# Tuning a nanobody against S23 ribosomal protein

The target was S23 ribosomal protein: MAGSYKDLIVWQRAIQMTLAVYKLSAAFPKDETYGLTSQIRRASVSVASNIAEGYGRGSRGEYRQFLGIARGSNCEVQTQLFIARELGYGTPGLQKDADDLSDQVGKMLHALLDKLNRPSTN

The starting nanobody, numbered sequentially along its chain, was: QLQLVESGGGLVQAGGSMRLSCAASRNIINFLLGWHRQAPGKQRELVAKIGPGLTIYADSVKGRFTISRDNTKNTVYLQMNSLKVEDTAVYYCAALDFDTLDEYWGQGTQVTVSS

A model of the two together, with the target as the first chain:
């Protein structure tokens, strides 16, 4: 039996965030189809995708590299959620769901990367 | 939170074989696992590591040593064949939890290869 990135809590939370982003952005104006809607969905998918890729490459150093990219994408999601809220896009409940999940993902990625920045013999 | 206990070390003649075991206190399915060694007066060095999609060996042991894992027994193994005097060292089991990135080390087991 082999391990899977699907068992990682940070991956599971990133998937939940992506689904919340898709629910929220479904109500964005049609004028945003190739603008904010496309951008935020792509950024949110990138978070989970980079976590999975880092796990699949299997080394501590590559995991660190891809978690760093995931953190950058999560910052992008958070910025775009802020913009959507300031423009009045989506409903307050769906805004809160996405905000809460992106915050949790950000905190998890920060804690993991902080540990990876410490010296290791691996 | 994770305990690692090495066993299987001892005295062996050059050219012989030995298998080291490392028992983990819980599930290791999503861990990067490895064996390191430290010879007298030298720095600890990687021997082998095994992850979800990765197996790596030090050049000095390729073709002679094999790392494997049994996730149902929470155990990682190091099969050492064609042993040389220069393989004499304390061998340590190490684990990195990919979910938390906590690192764990065993206490080590002595391997002595006599000529």
């Amino acid at each position: 039996m082999a391990g899977s990135y699907k068992d990682l809590i940070v991956w599971q939370r990133a998937i939940q965030m992506t689904l919340a982003v898709y629910k929220l952005s479904a109500a964005f104006p049609k004028d945003e189809t190739y603008g904010l809607t496309s951008q935020i969905r792509r950024a949110s998918v990138s978070v989970a995708s980079n976590i999975a890729e880092g796990y699949g490459r299997g080394s501590r150093g590559e995991y660190r590299q891809f978690l760093g990219i995931a953190r950058g994408s999560n910052c992008e999601v958070q910025t775009q959620l802020f913009i959507a809220r300031e423009l009045g896009y989506g409903t307050p409940g769906l805004q809160k769901d996405a905000d809460d999940l992106s915050d949790q993902v950000g905190k998890m990625l920060h804690a993991l990367l902080d540990k990876l920045n410490r010296p290791s013999t691996n | 939170q994770l305990q690692l206990v090495e066993s299987g070390g001892g005295l062996v003649q050059a050219g012989g074989s030995m298998r080291l075991s490392c028992a983990a206190s819980r599930n290791i399915i999503n861990f990067l696992l490895g064996w390191h060694r430290q010879a007298p007066g030298k720095q600890r060095e990687l021997v082998a590591k095994i992850g979800p999609g990765l197996t790596i060996y030090a050049d000095s042991v390729k073709g002679r040593f094999t790392i494997s894992r049994d996730n149902t027994k929470n155990t990682v193994y190091l099969q050492m064949n064609s042993l040389k005097v220069e393989d004499t060292a304390v061998y340590y089991c190490a684990a990195l939890d990919f979910d938390t990135l906590d690192e764990y080390w065993g206490q080590g087991t002595q391997v002595t290869v006599s000529s």

All structures and binding changes described here were predicted by computation, not measured.

## 1. Proline 52 to glycine

The first variant changed the binder's proline 52 to glycine in CDR2, removing a ring that rested against target Tyr55. Predicted affinity fell, and the starting design remained the baseline. No reliable pose emerged, so contacts could not explain the loss.

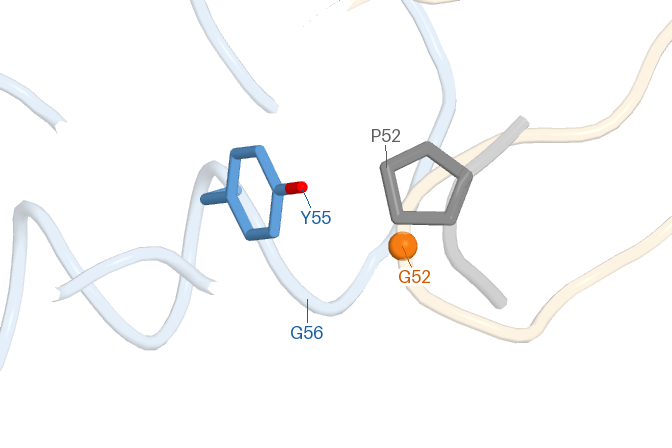
Proline 52 to glycine near target Tyr55 and Gly56, with the old side chain in gray, the new residue in orange and target residues in blue. Here and below, any dashes link polar atoms that lie close in one sampled model; the text follows the consensus of the predictions, so the two can differ.

## 2. Leucine 54 to alanine

Also in CDR2, Leu54 lay against target Gly58 and Ser59. Shortening it to alanine raised predicted affinity, making this variant the baseline. Ala54 only grazed target Arg57, while framework His36 gained a hydrogen bond to the backbone of target Thr121. The smaller side chain may have let the binder settle more comfortably.

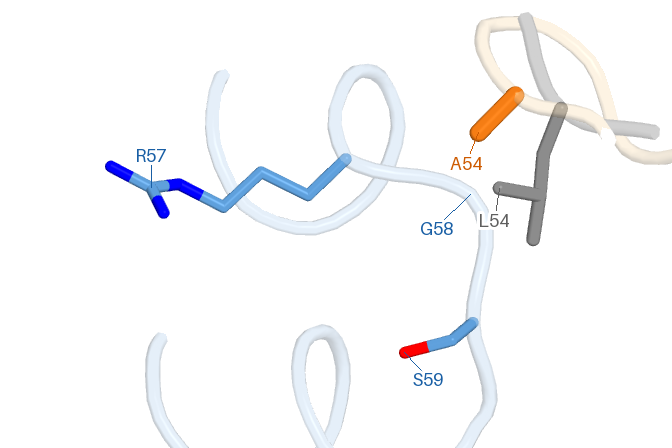
Leucine 54 to alanine beside target Arg57, Gly58 and Ser59.

## 3. Asparagine 30 to isoleucine

Asn30 in CDR1 hydrogen-bonded to the target's Asp7, Tyr55 and Ser4 backbone. With isoleucine there, predicted affinity hardly moved, and the mutation was not kept. Ile30 touched target Asp7 without those bonds, and binder Ile29 gained a backbone hydrogen bond to target Tyr55. Gains and losses may have roughly cancelled.

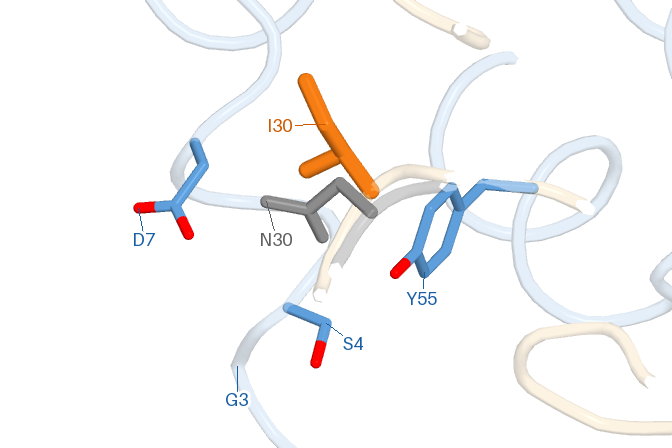
Asparagine 30 to isoleucine among target Ser4, Asp7 and Tyr55.

## 4. Phenylalanine 98 to leucine

In CDR3, Phe98 sat against target Tyr55, Gly58 and Tyr63. Predicted affinity rose with leucine, which joined the baseline. Leu98 gave up the glycine contact but kept both tyrosines, including its backbone hydrogen bond to Tyr63. A smaller hydrophobic group probably fitted these rings more easily.

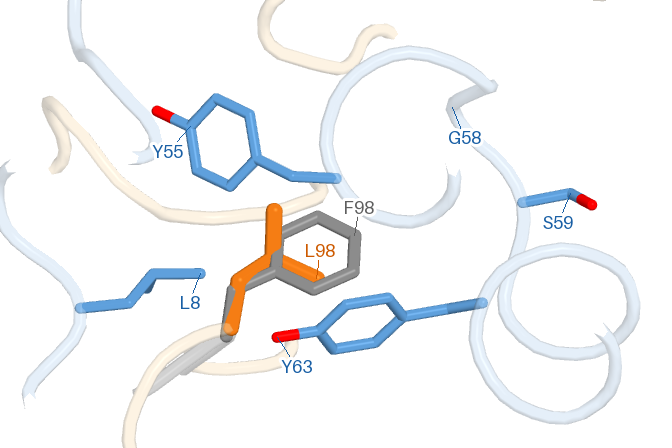
Phenylalanine 98 to leucine with target Tyr55, Gly58 and Tyr63.

## 5. Mutations at 53, 96 and 100

This variant changed the binder's glycine 53 to tyrosine, leucine 96 to threonine and threonine 100 to tryptophan. Gly53 had brushed target Gly56, Leu96 had leaned on target Arg60, and Thr100's backbone had bonded to target Lys115. Predicted affinity fell sharply, and all three were discarded.

Tyr53 reached target Gly3, Tyr55 and Gly56, Thr96 bonded to target Asn122, and Trp100 met target Ile9. Added bulk or the lost Arg60 packing may have outweighed these contacts, but no single mutation could be blamed.

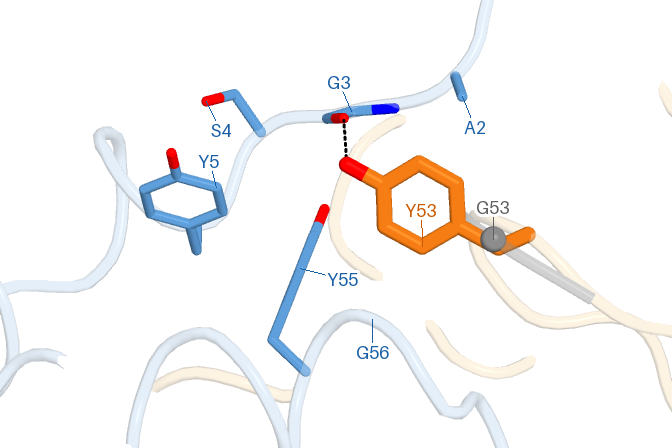
Glycine 53 to tyrosine near target Gly3, Tyr55 and Gly56.

## 6. Mutations at 98 and 99

Next came leucine 98 to tryptophan with aspartate 99 to valine. Binder Leu98 had touched target Tyr55 and Tyr63, while Asp99 had contacted target Leu8 and hydrogen-bonded to the Ile9 backbone. The result was a steep fall in predicted affinity, so the baseline stood. The pose was too uncertain to read, although tryptophan may have been too large, and valine's side chain cannot form hydrogen bonds.

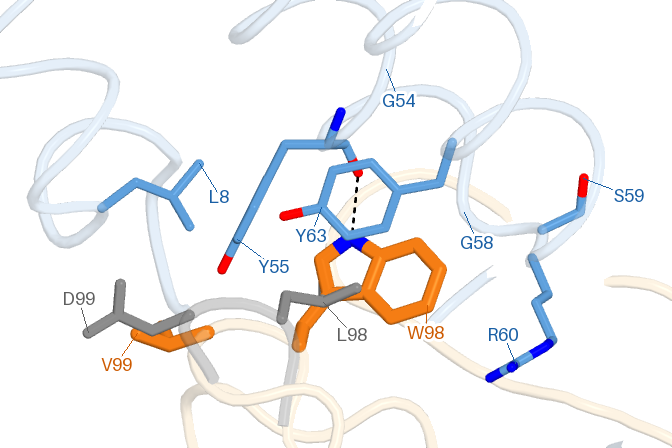
Leucine 98 to tryptophan and aspartate 99 to valine, with target Leu8, Tyr55 and Tyr63.

## 7. Proline 52 to glycine

Binder Pro52, still against target Tyr55, was changed to glycine again, now alongside Ala54 and Leu98. Predicted affinity fell a long way, and proline stayed. Gly52 made a backbone-to-backbone hydrogen bond with Tyr55, but binder Asn30 lost its bonds to target Ser4 and Asp7. Loosening CDR2 may have shifted CDR1 in a way this sequence accommodated poorly.

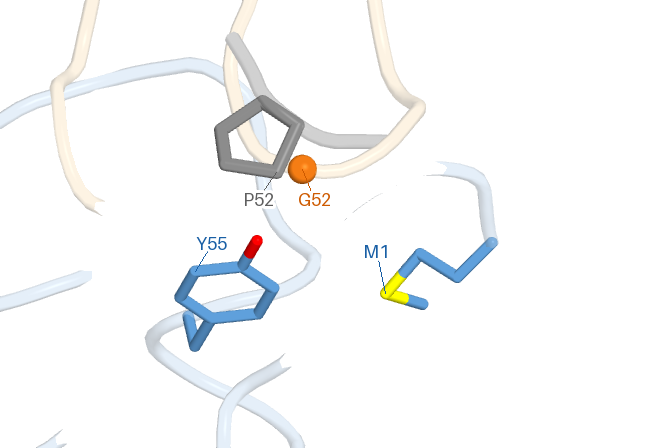
Proline 52 to glycine with target Met1 and Tyr55.

## 8. Glutamate 103 to threonine

Glu103 in CDR3 hydrogen-bonded to Ser120, near the target's C-terminus. Threonine lowered predicted affinity and was dropped. It made no lasting contact with the target, suggesting that this short, neutral side chain lacked the reach or charge to hold the tail.

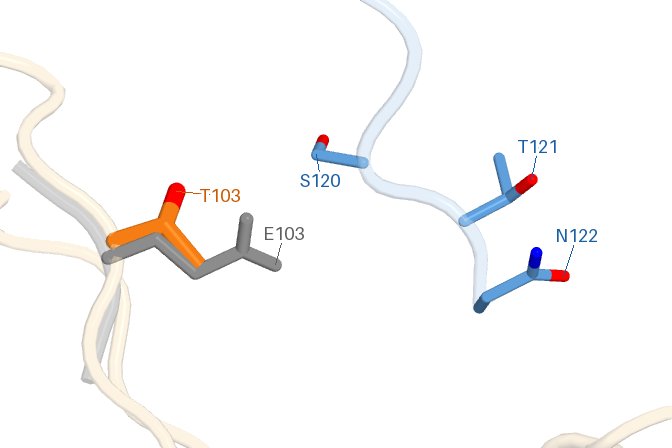
Glutamate 103 to threonine near target Ser120, Thr121 and Asn122.

## 9. Mutations at 53 and 101

Glycine 53 to arginine was paired with leucine 101 to isoleucine. Binder Gly53 had skimmed target Gly56, and Leu101 had nestled among target Tyr63, Leu112, Lys115 and Leu116. Together they raised predicted affinity, and both were carried forward.

Arg53 pressed against Gly56, Ile101 kept the same partners, and binder Ile56 gained contact with target Gly58. Closer CDR2 packing or a better hydrophobic fit could have been responsible, as neither mutation was tested alone.

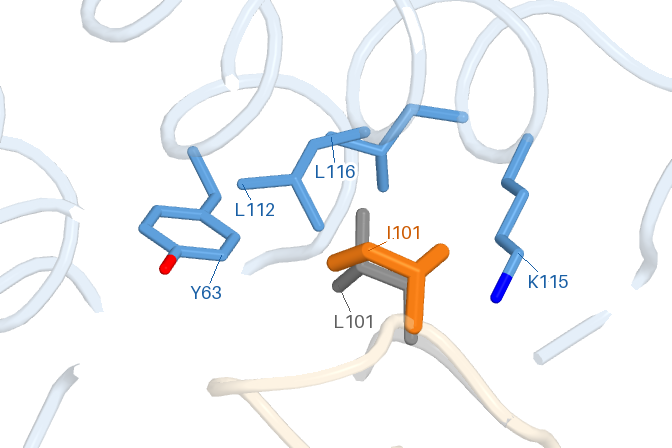
Leucine 101 to isoleucine among target Tyr63, Leu112, Lys115 and Leu116.

## 10. Arginine 53 to glutamine

The binder's new Arg53, lying against target Gly56, was swapped for glutamine. Predicted affinity held about level, and arginine remained. Gln53 made the same contact, so the positive charge probably contributed little in this setting.

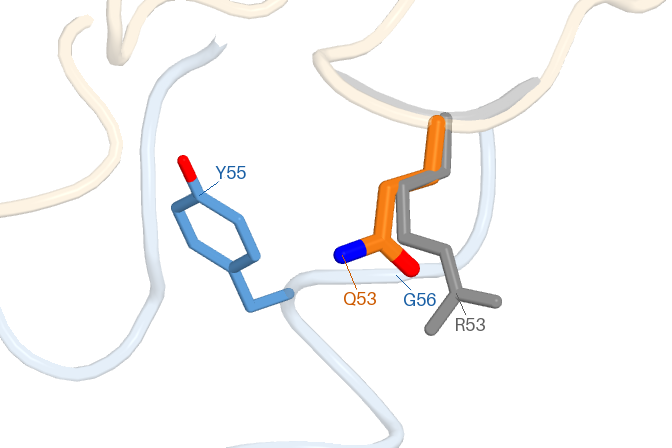
Arginine 53 to glutamine beside target Tyr55 and Gly56.

## 11. Mutations at 30 and 103

This variant combined asparagine 30 to isoleucine with glutamate 103 to aspartate. Binder Asn30 had bonded to target Ser4, Asp7 and Tyr55, while Glu103 had formed a salt bridge with target Arg60 and contacted Ser120 and Asn122. Predicted affinity fell, leaving the baseline unchanged.

Ile30 lay against target Asp7 and Leu8, and Asp103 bonded to target Ser120 and Asn122 without the salt bridge. Losing polar contacts at both sites may have cost more than the new ones repaid.

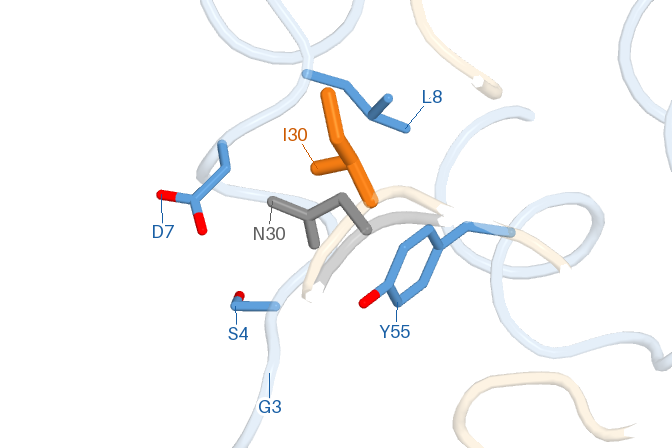
Asparagine 30 to isoleucine with target Ser4, Asp7, Leu8 and Tyr55.

## 12. Aspartate 99 to asparagine

Binder Asp99 touched target Leu8 and hydrogen-bonded to the Ile9 backbone. Asparagine left predicted affinity essentially unchanged and was not adopted. Both contacts survived, suggesting that hydrogen bonding mattered more here than charge.

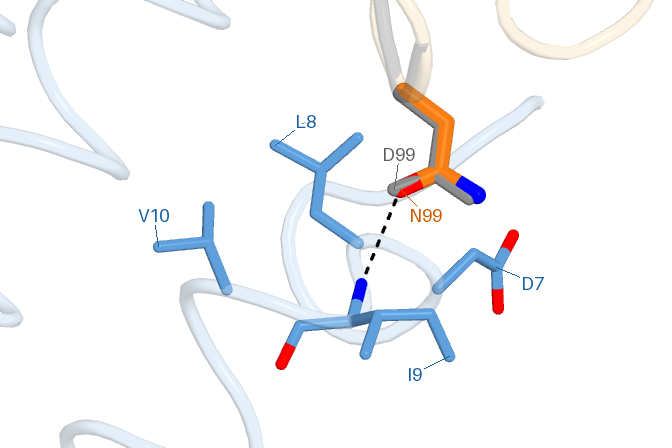
Aspartate 99 to asparagine beside target Leu8 and Ile9.

## 13. Mutations at 52, 55 and 99

Three binder mutations came together: proline 52 to glycine, threonine 55 to alanine and aspartate 99 to asparagine. Pro52 had touched target Tyr55, Asp99 had touched target Leu8 and Ile9, and Thr55 had no consistent partner. There was little change in predicted affinity, and none was kept.

Binder Gly52 and Arg53 made backbone bonds with target Tyr55 and Gly56, Asn99 kept its predecessor's partners, and Ala55 remained unengaged. The new bonds may have offset CDR1's lost contacts with target Met1, Ala2 and Ser4.

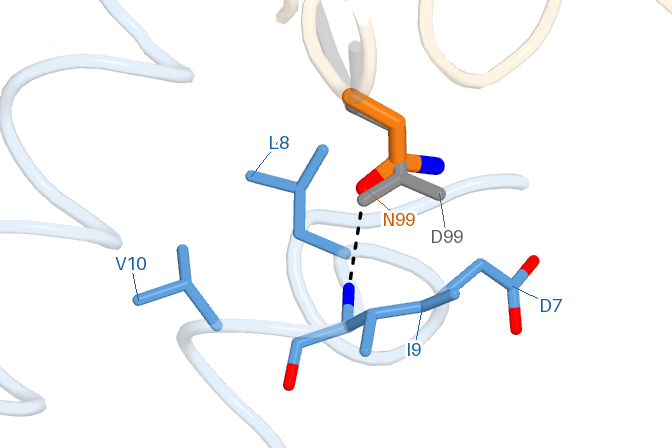
Aspartate 99 to asparagine with target Asp7, Leu8, Ile9 and Val10.

## 14. Mutations at 29, 52 and 103

Here isoleucine 29 to valine accompanied proline 52 to glycine and glutamate 103 to aspartate. Binder Ile29 had covered target Met1, Ala2 and Gly3, Pro52 had met target Tyr55, and Glu103 had engaged target Arg60, Ser120 and Asn122. Predicted affinity rose, and the trio entered the baseline.

Val29 now lay against target Gly3 and Ser4, Gly52 and Arg53 paired with the target backbone, and Asp103 bonded to target Ser120 and Asn122. Binder Asn30 exchanged its old hydrogen bonds for one to the target's Asp7 backbone and contact with Leu8. Valine may have accommodated the shift that accompanied glycine, though no variant isolated its effect.

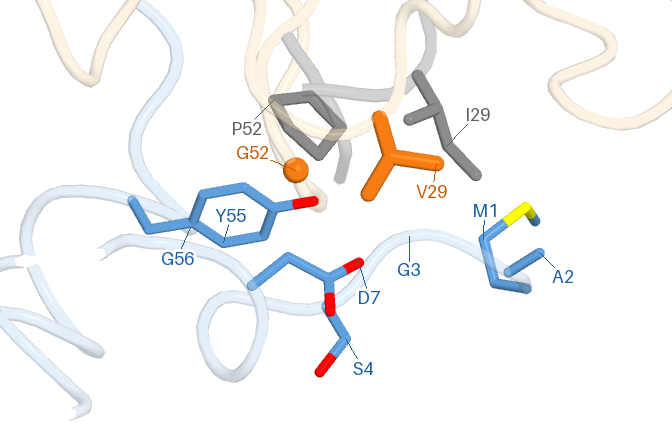
Isoleucine 29 to valine and proline 52 to glycine, with target Gly3, Ser4, Tyr55 and Gly56.

## 15. Isoleucine 101 to aspartate

Binder Ile101 occupied the patch formed by target Tyr63, Leu112, Lys115 and Leu116. With aspartate, predicted affinity fell heavily, so isoleucine stayed. Asp101 formed a salt bridge with target Arg60 but lost Tyr63 and Leu112. The ion pair apparently could not repay the cost of placing a charge on a largely hydrophobic surface.

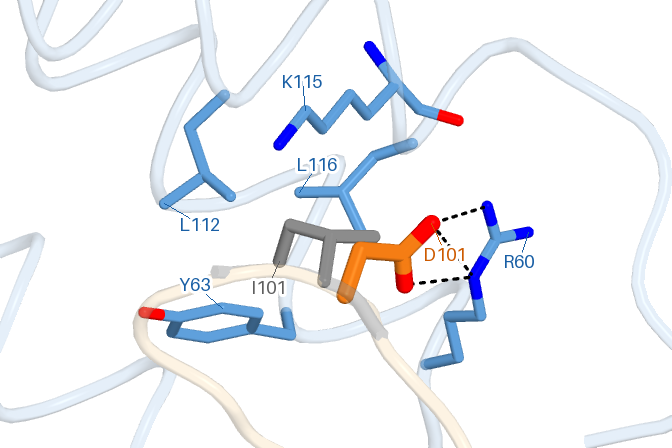
Isoleucine 101 to aspartate among target Arg60, Tyr63, Leu112, Lys115 and Leu116.

## 16. Asparagine 30 to isoleucine

By now, binder Asn30 rested on target Asp7 and Leu8 and bonded to the Asp7 backbone. Changing it to isoleucine raised predicted affinity and gave a new baseline. Ile30 kept the packing, and binder Val29 also reached Asp7. Unlike in variants 3 and 11, asparagine's original hydrogen bonds were already gone, so a hydrophobic replacement probably had less to lose.

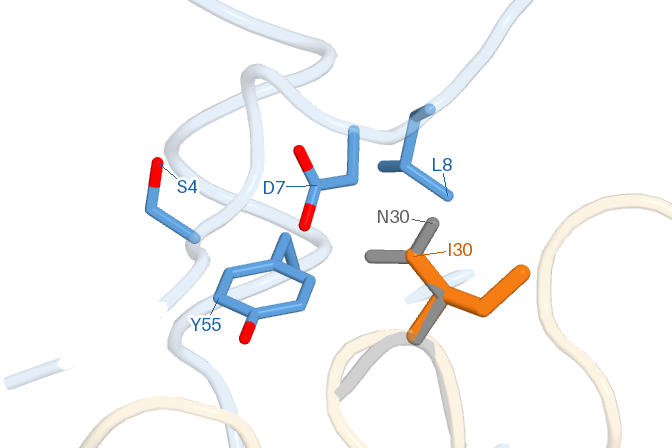
Asparagine 30 to isoleucine beside target Asp7 and Leu8.

## What this target wants from a binder

Variant 16 was the best design, with predicted affinity far above the start: QLQLVESGGGLVQAGGSMRLSCAASRNIVIFLLGWHRQAPGKQRELVAKIGGRATIYADSVKGRFTISRDNTKNTVYLQMNSLKVEDTAVYYCAALDLDTIDDYWGQGTQVTVSS

It carried Val29, Ile30, Gly52, Arg53, Ala54, Leu98, Ile101 and Asp103, and its interface was modelled with confidence.

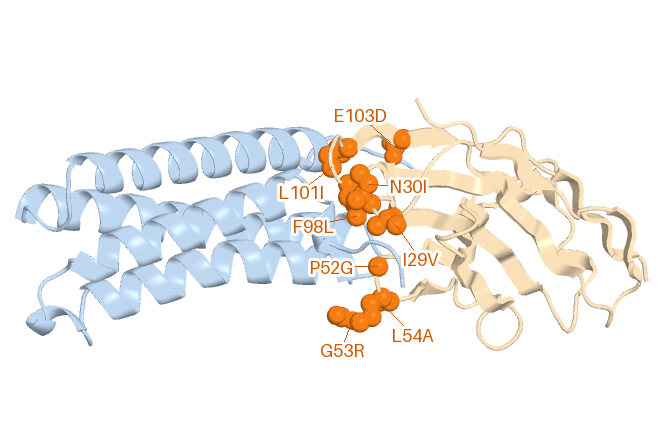
The final complex, with the target in pale blue, the binder in pale orange and mutated side chains as orange spheres.

In CDR3, the predictions favored medium-sized hydrophobic side chains at 98, against target Tyr55 and Tyr63, and at 101, against target Tyr63, Leu112, Lys115 and Leu116. Binder position 99 accepted aspartate or asparagine for bonding to the target's Ile9 backbone, while an acidic residue at 103 held the target's tail.

In CDR2, they favored a small residue at 54 and accepted arginine or glutamine at 53, against target Gly56. Binder Gly52 was part of a gain only alongside Val29 and Asp103, and isoleucine at 30 helped only once those were present.

The predictions argued against aspartate at binder position 101, threonine at 103, glycine at 52 on its own, and the combinations that introduced bulky aromatics at 53, 98 or 100.